# A nanobody at the helix and strand of a BON domain protein

Let's begin with an arginine. It sits on a helix of our target, a BON domain-containing protein from Dyella, and the starting nanobody gathers much of its CDR3 loop around it.

Here is the target: MRLRMMAGLAIWVAGQALAFQAAPAPTHQAASQIHSSADAQLQASVRRAIANDASLSDAGHRVVVIVSDSAVVLRGRVQDDAEKSRIDMLVRSVSGVKEVTDELDVKQ

And here is the starting nanobody: EVQLVESGGRLVRTGGSLRLSCAASGRTSSLIYMGWFRQAPGKEREVVAAIDLSNGVTWHADFVKGRFTISRDNAKNTVYLQMNSLKPEDTAVYYCAAADKRYPNVPYDYWGQGTQVTVSS

In silico complex, binder last:
Amino acid sequence: MRLRMMAGLAIWVAGQALAFQAAPAPTHQAASQIHSSADAQLQASVRRAIANDASLSDAGHRVVVIVSDSAVVLRGRVQDDAEKSRIDMLVRSVSGVKEVTDELDVKQ
Amino acid sequence: EVQLVESGGRLVRTGGSLRLSCAASGRTSSLIYMGWFRQAPGKEREVVAAIDLSNGVTWHADFVKGRFTISRDNAKNTVYLQMNSLKPEDTAVYYCAAADKRYPNVPYDYWGQGTQVTVSS
């Protein structure tokens, strides 16, 4: 894992503010990855669907959603098998999703 | 190959109840999820409810607010949608869909032809 230790803020982290907009310098993305407008809109739709589901735990609401070419990858720890199933079913139901890769792990 | 056949759609009055059925036939042993979707004229298709066939976990869209309940009869490979307190905005074609574990990255592999539900004022 390569960290950027520059005086500017790092890159691809949780956070509202980007320190500056360097072309391809990663704050919320790696420099080698480009998000299309359509993928960004789909990612927002999936995240909104998850956020709006009141049945999910805090862990379920924090799952990582990665979208490329209408394919969704889900990563993170969730509370139990039931929550894993709920998120998987929910994401498969979002309009525009063409593939789902479920890499969610259940908490011990 | 899997075939899904919906039934039970009809005209009902506002406040009424209706139960939809979806029978799955063919190579059903590999199905992992079944669900109900709906599409009103001029609108995008939207999910109503889904169920995990292995563990019985259900999921329901917020707009049904406990008015609709998905359930299953695994002995017959049938899922149901119980629809109570129906409103005119529930008027749509309701589709059954199923996901197959043989195609784990595909959201839903099989779709029925739909059943019309019409709710009059």
């Amino acid at each position: 894992m390569r960290l950027r230790m520059m005086a500017g803020l790092a890159i691809w982290v949780a956070g509202q503010a980007l320190a500056f907009q360097a072309a391809p310098a990663p704050t919320h993305q790696a420099a080698s990855q480009i998000h299309s407008s359509a993928d960004a809109q789909l990612q927002a739709s999936v995240r909104r669907a998850i956020a709006n589901d009141a049945s999910l735990s805090d862990a379920g609401h924090r799952v990582v959603v990665i979208v490329s070419d209408s394919a969704v990858v889900l990563r993170g720890r969730v509370q139990d098998d039931a929550e894993k199933s709920r998120i998987d079913m929910l994401v498969r139901s979002v309009s525009g999703v063409k593939e789902v890769t479920d890499e969610l792990d259940v908490k011990q | 190959e899997v075939q899904l056949v919906e039934s039970g759609g009809r005209l009902v009055r506002t406040g009424g109840s209706l139960r939809l059925s979806c029978a799955a036939s063919g190579r059903t042993s590999s199905l992992i999820y079944m669900g109900w979707f709906r599409q009103a004229p001029g609108k995008e298709r939207e999910v109503v409810a889904a169920i995990d066939l292995s563990n019985g976990v259900t999921w329901h869209a917020d707009f049904v607010k406990g008015r609709f309940t998905i359930s299953r009869d695994n002995a017959k490979n049938t899922v149901y949608l119980q629809m109570n307190s129906l409103k005119p905005e529930d008027t749509a074609v309701y589709y059954c869909a199923a996901a197959d574990k043989r195609y784990p990255n595909v959201p839903y592999d099989y779709w029925g032809q739909g059943t019309q539900v019409t709710v009059s004022s």

That arginine is target R92. Numbering runs sequentially along each chain, without an antibody scheme. Every structure here, and every verdict on whether binding rises, falls or holds, is computed rather than measured. Each step applies edits to the nanobody, always working from the best design so far.

## CDR2 and CDR3 along the helix

We first make D52N and W59F in CDR2, with N105V and Y108Q in CDR3. The original residues hydrogen-bond to target S85, D53 and V100, respectively, and Y108 lies against target R92. Predicted binding is greatly reduced. No reliable binding geometry emerges, and we cannot single out one edit, so we keep the starting design.

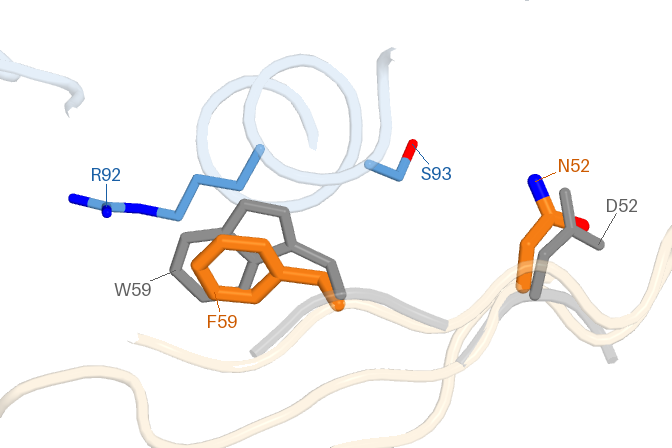
W59F and D52N with target R92 and S93, showing old side chains in gray, new ones in orange and target residues in blue. The close-ups each come from a single predicted structure, whose polar contacts are dashed; the text follows the consensus of the predictions, so the two can differ.

Next come V57S, N105P, P107I and Y108F. In CDR2, V57 rests on target A82, S85 and R86. N105 pairs its backbone with target V100, while P107 and Y108 both meet R92. This combination ranks far worse, with no dependable placement. Proline lacks a backbone NH and might disturb the pairing, but that edit is not tested alone.

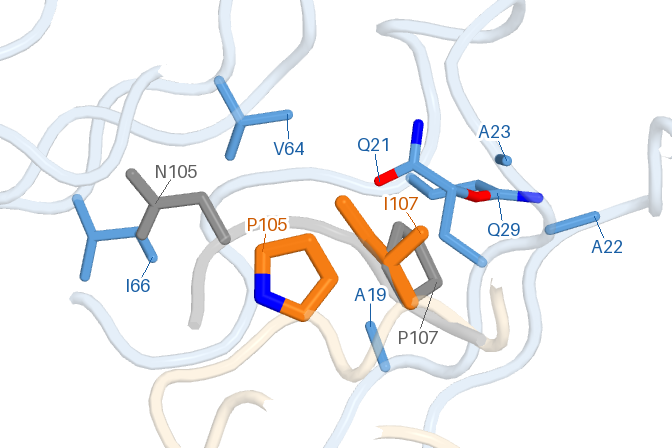
N105P and P107I, drawn with target residues including Q21, Q29, V64 and I66.

Now take Y108T by itself, replacing the ring beside target R92 with a short, branched side chain. It is expected to reduce affinity sharply, and the nanobody's position becomes uncertain. A broad aromatic face probably supports the arginine in a way threonine cannot.

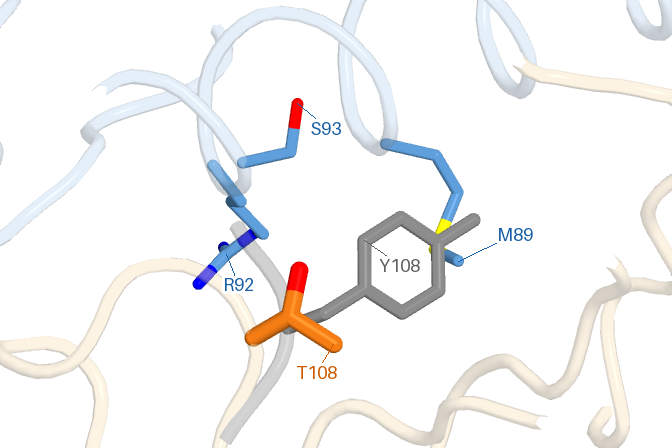
Y108T with target M89, R92 and S93.

The following step combines I51F, N105Y, P107D and Y108H. I51 in CDR2 only grazes target M89, N105 pairs with V100, P107 nestles against R92, V97 and K98, and Y108 flanks R92. The set is predicted to impair binding severely. There is no trustworthy complex to inspect, though lost packing around R92 is a plausible contributor.

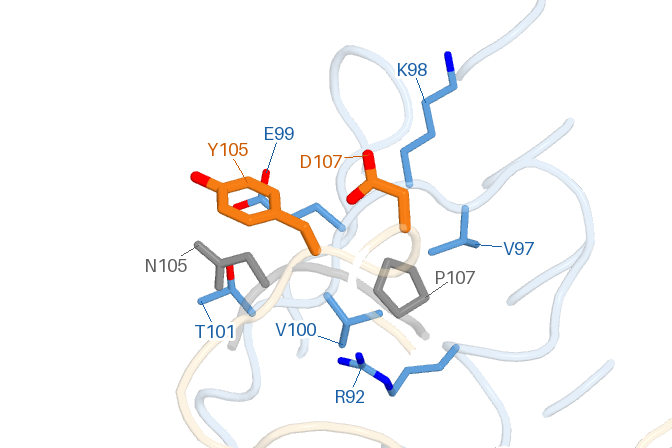
N105Y and P107D with target R92 and the stretch from V97 to T101.

What about V57Y, W59Q, V106Q and Y108K? V57 lies along the target helix, W59 touches target D53 and L90, and the V106 backbone and Y108 ring engage R92. The design ranks much worse and finds no convincing orientation. Trading two aromatic residues for flexible polar ones may matter, but the effects cannot be separated.

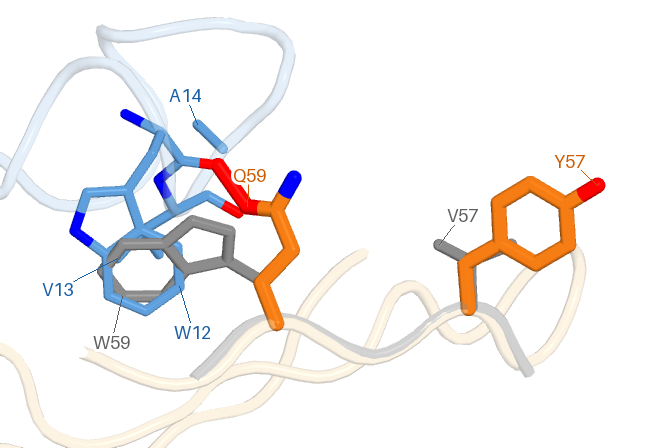
W59Q and V57Y with target W12, V13 and A14.

P104A changes a CDR3 proline whose backbone hydrogen-bonds to target R92. Predicted binding is improved, and we carry this edit forward. The alanine only brushes R92, and the bond from binder T58 to target R86 disappears, so the contacts don't explain the gain. Perhaps the loop benefits from losing proline's constraint.

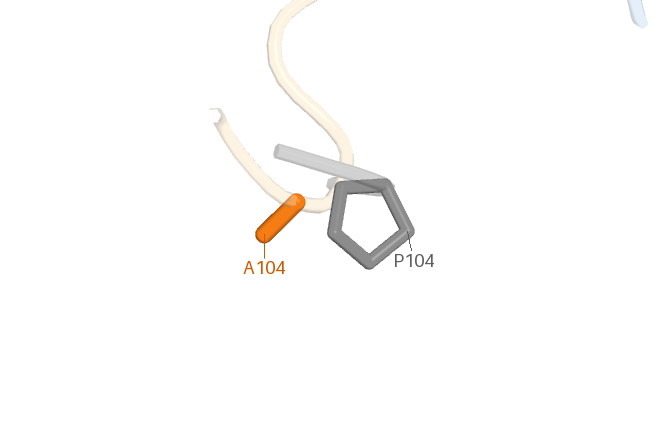
P104A in CDR3, with no target residue near enough to draw.

## The CDR2 face and the target strand

V57D puts a negative charge where valine covers target A82, S85 and R86. This is expected to reduce affinity greatly, and no clear binding mode remains. A nearby arginine is evidently not enough to make aspartate favorable in this background.

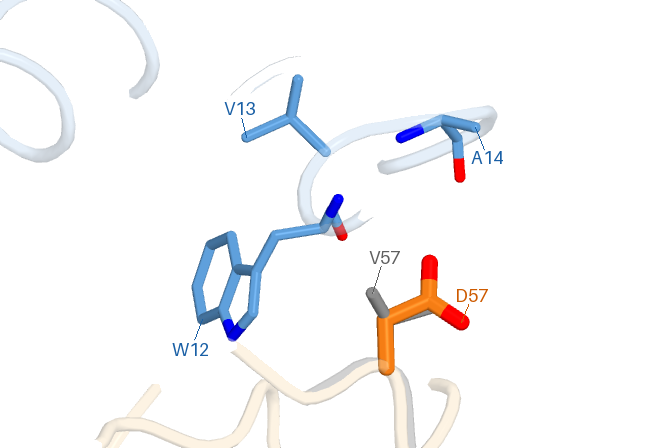
V57D with target W12, V13 and A14.

Two positions along, W59K replaces the tryptophan that hydrogen-bonds to target D53 and leans on L90. Predicted binding is heavily reduced, with the geometry unresolved. Lysine could in principle pair with D53, but it probably cannot replace the ring's broad nonpolar surface.

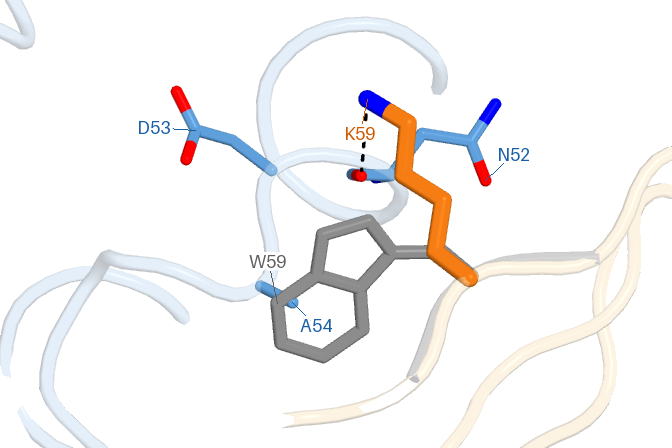
W59K with target N52, D53 and A54.

A50I enlarges a small CDR2 residue that sits against target M89. It ranks far worse. Isoleucine still contacts the methionine, which suggests that the difficulty is extra bulk in a close-fitting spot.

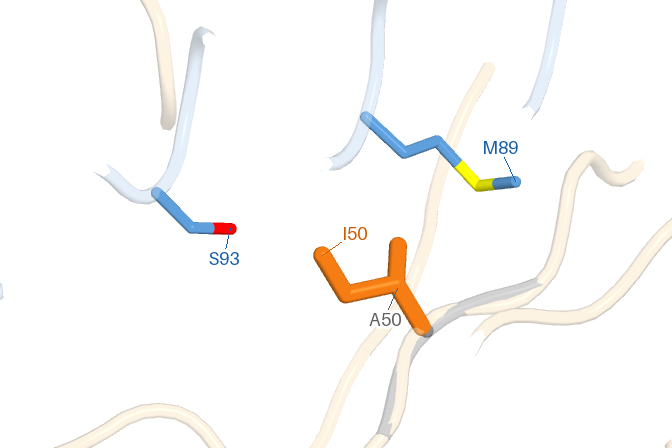
A50I with target M89 and S93.

Over at the strand, we try N105V. The asparagine currently touches target E99 and V100, bonding to the V100 backbone through both its main chain and its side chain. Predicted binding is essentially unchanged, and we retain asparagine. Valine keeps the E99 contact and the backbone pairing, so the side-chain bond appears dispensable.

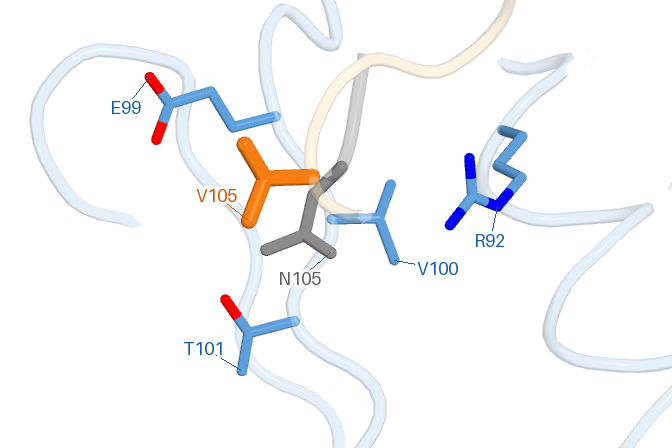
N105V with target R92, E99, V100 and T101.

Back in CDR2, V57N offers a neutral amide in place of valine's contact with target A82, S85 and R86. It is predicted to impair binding substantially. N57 and the binder's T58 backbone both gain hydrogen bonds to R86, while binder D52 loses its packing against S85. The new bonds apparently do not repay the lost fit here.

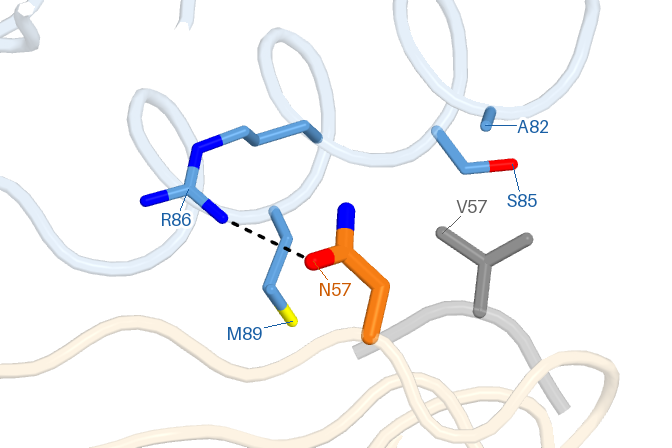
V57N with target A82, S85, R86 and M89.

## Around target R86 and R92

Now consider D52N, V57D, P107A and Y108W together. D52 meets target S85 and M89, V57 lies beside R86, P107 touches R92, V97 and K98, and Y108 flanks R92. The combination is expected to enhance affinity, and it becomes the best design so far.

The nanobody shifts. D57 forms a salt bridge with target R86, A107 adds a backbone pairing with K98, and W108 both lies against R92 and bonds to its backbone. Binder Y33 and T58 gain bonds to target S85 and R86, respectively, while binder positions 52, 55 and 59 lose their hydrogen bonds. Remember that V57D alone ranks far worse. Its companions may allow a geometry that suits the charge, but no single edit can take the credit.

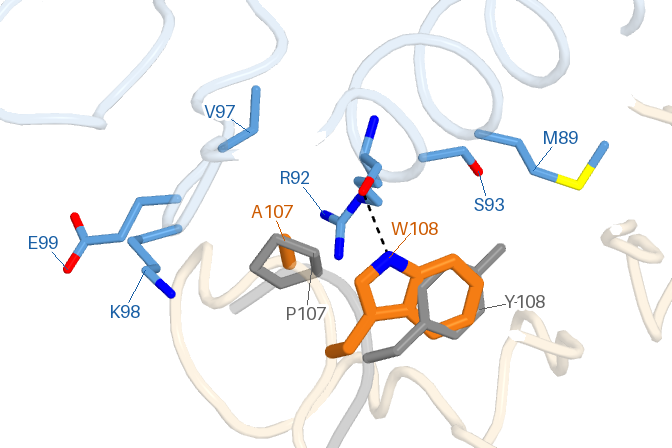
P107A and Y108W with target residues including R92, S93, V97 and K98.

Y103R changes a CDR3 residue that has no lasting contact with the target. The design ranks about the same, so tyrosine stays. Arginine finds no partner either, which may explain the tolerance. Nearby, the binder's A104 backbone gains a bond to target R92, and N105 loses its packing against V100 and T101.

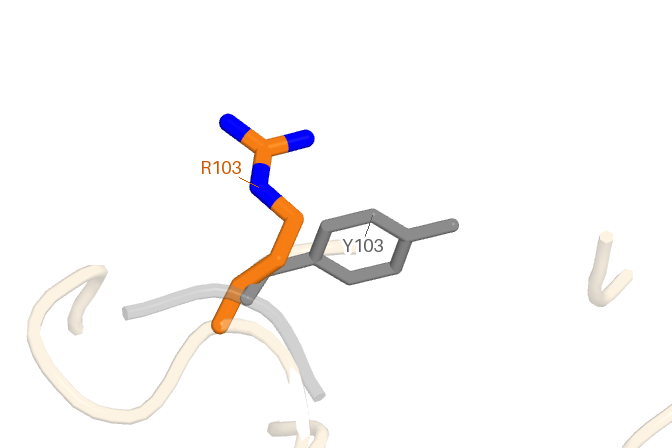
Y103R, with no target residue within drawing distance.

D109A removes a charge from another CDR3 position without a persistent target contact. It is predicted to improve binding, and we keep it. Alanine also stays clear of the target, but the nanobody repositions, with A104 bonding to target R92 and N105 giving up packing on V100 and T101. Those same changes accompany the neutral Y103R, so they don't explain the result. An indirect effect on loop shape or charge is possible.

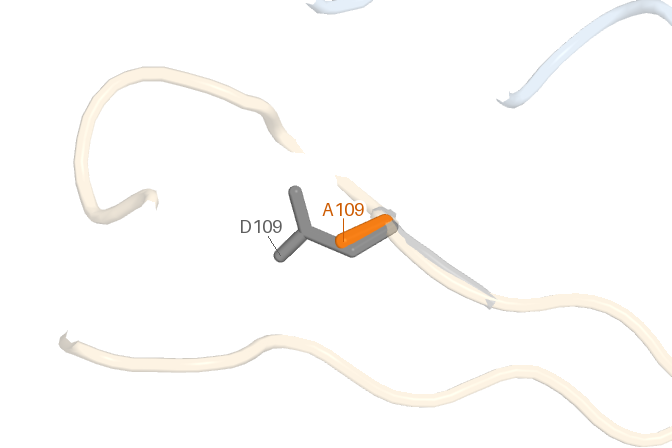
D109A, with no target residue close enough to appear.

## Around target M89 and S93

A50W places the largest side chain where alanine meets target M89. Predicted binding is greatly reduced. Tryptophan reaches target R86, M89 and L90 and hydrogen-bonds to S93, but binder Y33 loses its bond to S85 and W59 its contact with S93. As with isoleucine, crowding seems likely, despite the added contacts.

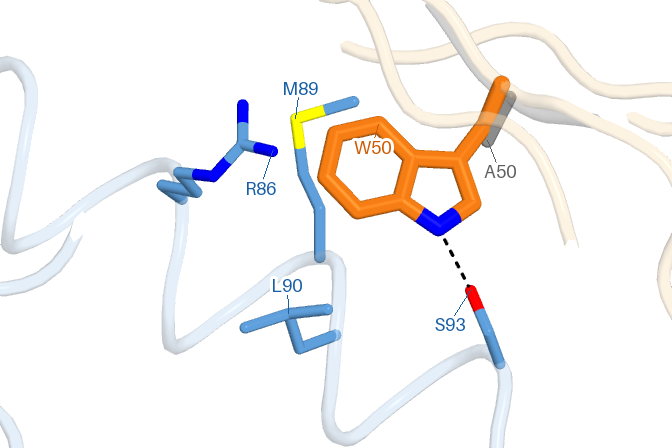
A50W with target R86, M89, L90 and S93.

W108Y restores the original tyrosine where tryptophan rests on target R92 and bonds to its backbone. Expected affinity holds roughly level, and tryptophan remains. Tyrosine touches both R92 and S93, and hydrogen-bonds to S93 instead. Either ring seems able to do this job.

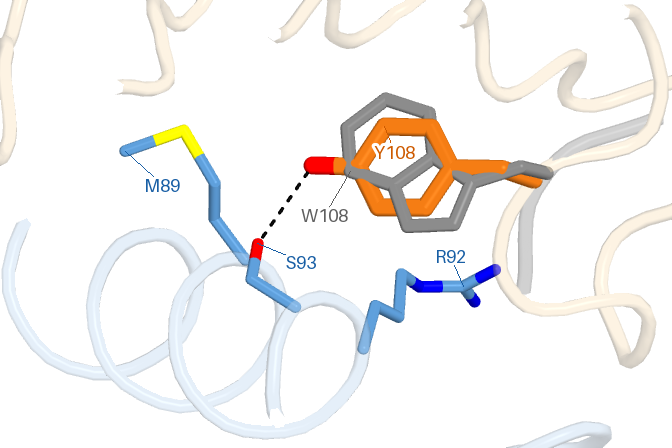
W108Y with target M89, R92 and S93.

## CDR1 over the helix

Y33G removes a side chain that spans target D88, M89 and R92 and hydrogen-bonds to D88 and the S85 backbone. It ranks much worse. Glycine scarcely reaches M89, the nanobody moves, and binder A50, T58 and W59 each lose a contact. The tyrosine may help seat the neighboring CDR2 as well.

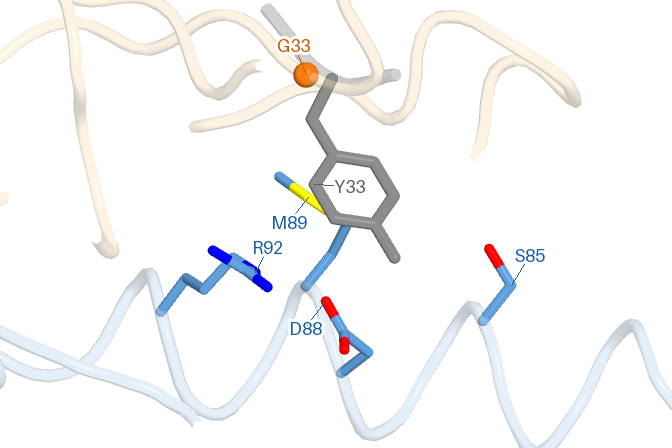
Y33G with target S85, D88, M89 and R92.

Y33F removes only the hydroxyl, the group that bonds to target S85 and D88. Predicted binding is about the same, and we stay with tyrosine. Phenylalanine loses those bonds but still covers D88, M89 and R92. Set beside glycine, this suggests that the ring supplies most of the benefit.

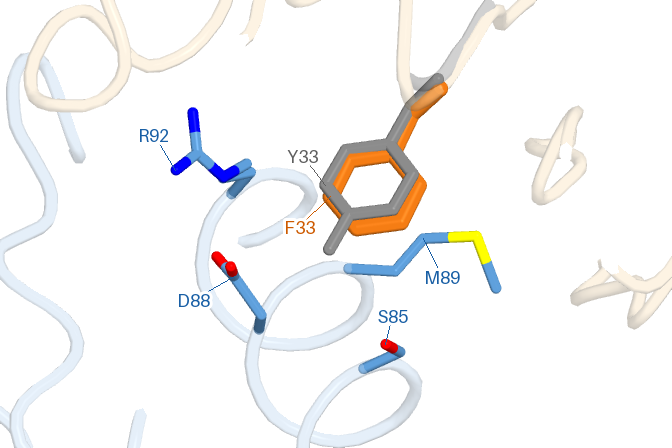
Y33F with target S85, D88, M89 and R92.

## From the helix to the strand edge

Here we combine A50V, N55R, N105D and V106I. A50 touches target M89, N55 in CDR2 has no regular partner, and the backbones of N105 and V106 bond to target V100 and R92, respectively. The set is expected to reduce affinity sharply. In the shifted complex, V50 still meets M89, R55 and I106 make only glancing contacts, and D105 lies near the similarly charged target E99. Repulsion there and crowding at position 50 are both plausible, though neither is isolated.

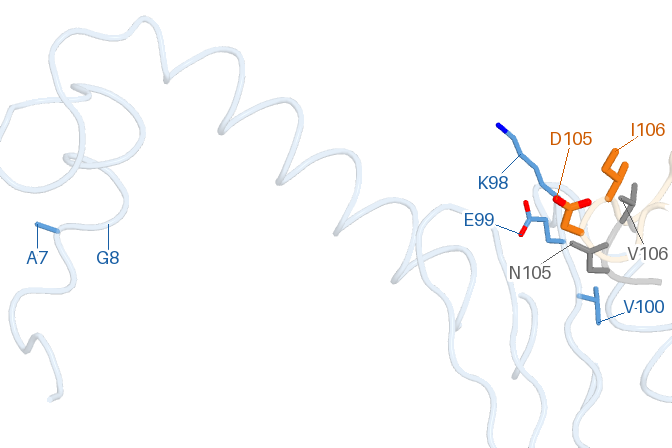
N105D and V106I with target residues including K98, E99 and V100.

## The whole interface

The best design overall carries D52N, V57D, P104A, P107A, Y108W and D109A. It ranks far better than the start, and its interface is predicted with confidence.

Its sequence is: EVQLVESGGRLVRTGGSLRLSCAASGRTSSLIYMGWFRQAPGKEREVVAAINLSNGDTWHADFVKGRFTISRDNAKNTVYLQMNSLKPEDTAVYYCAAADKRYANVAWAYWGQGTQVTVSS

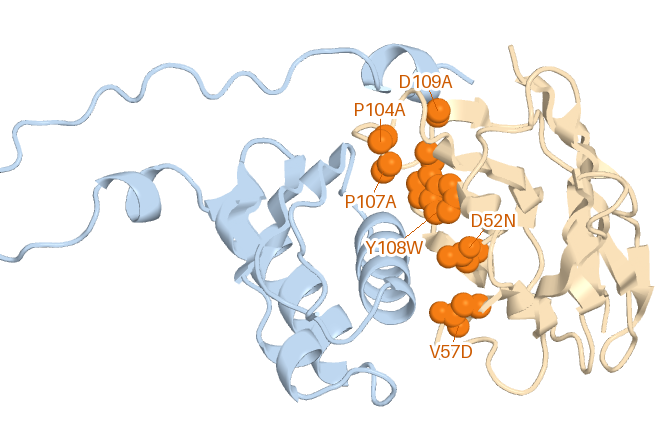
The final complex, with the target in pale blue, the nanobody in pale orange and side chains that differ from the start as orange spheres.

So what does this target want from a binder? The predictions favor aromatic surfaces around its helix: tyrosine or phenylalanine at binder position 33 over D88, M89 and R92, tryptophan at 59 against L90 and S93, and tryptophan or tyrosine at 108 beside R92. Opposite target M89, they favor a small alanine at 50.

They also favor a CDR3 that engages through its backbone, with positions 104 to 107 bonding to target R92, K98 and V100. Alanine is preferred to the starting residue at 104 and 109, and position 105 accepts asparagine or valine. Aspartate at 57, paired with target R86, is favored only in company with N52, A107 and W108.

On these predictions, avoid bulk at 50, loss of the rings at 33, 59 or 108, and an isolated swap of valine 57 for aspartate or asparagine. Be cautious, too, about placing a negative charge beside target E99.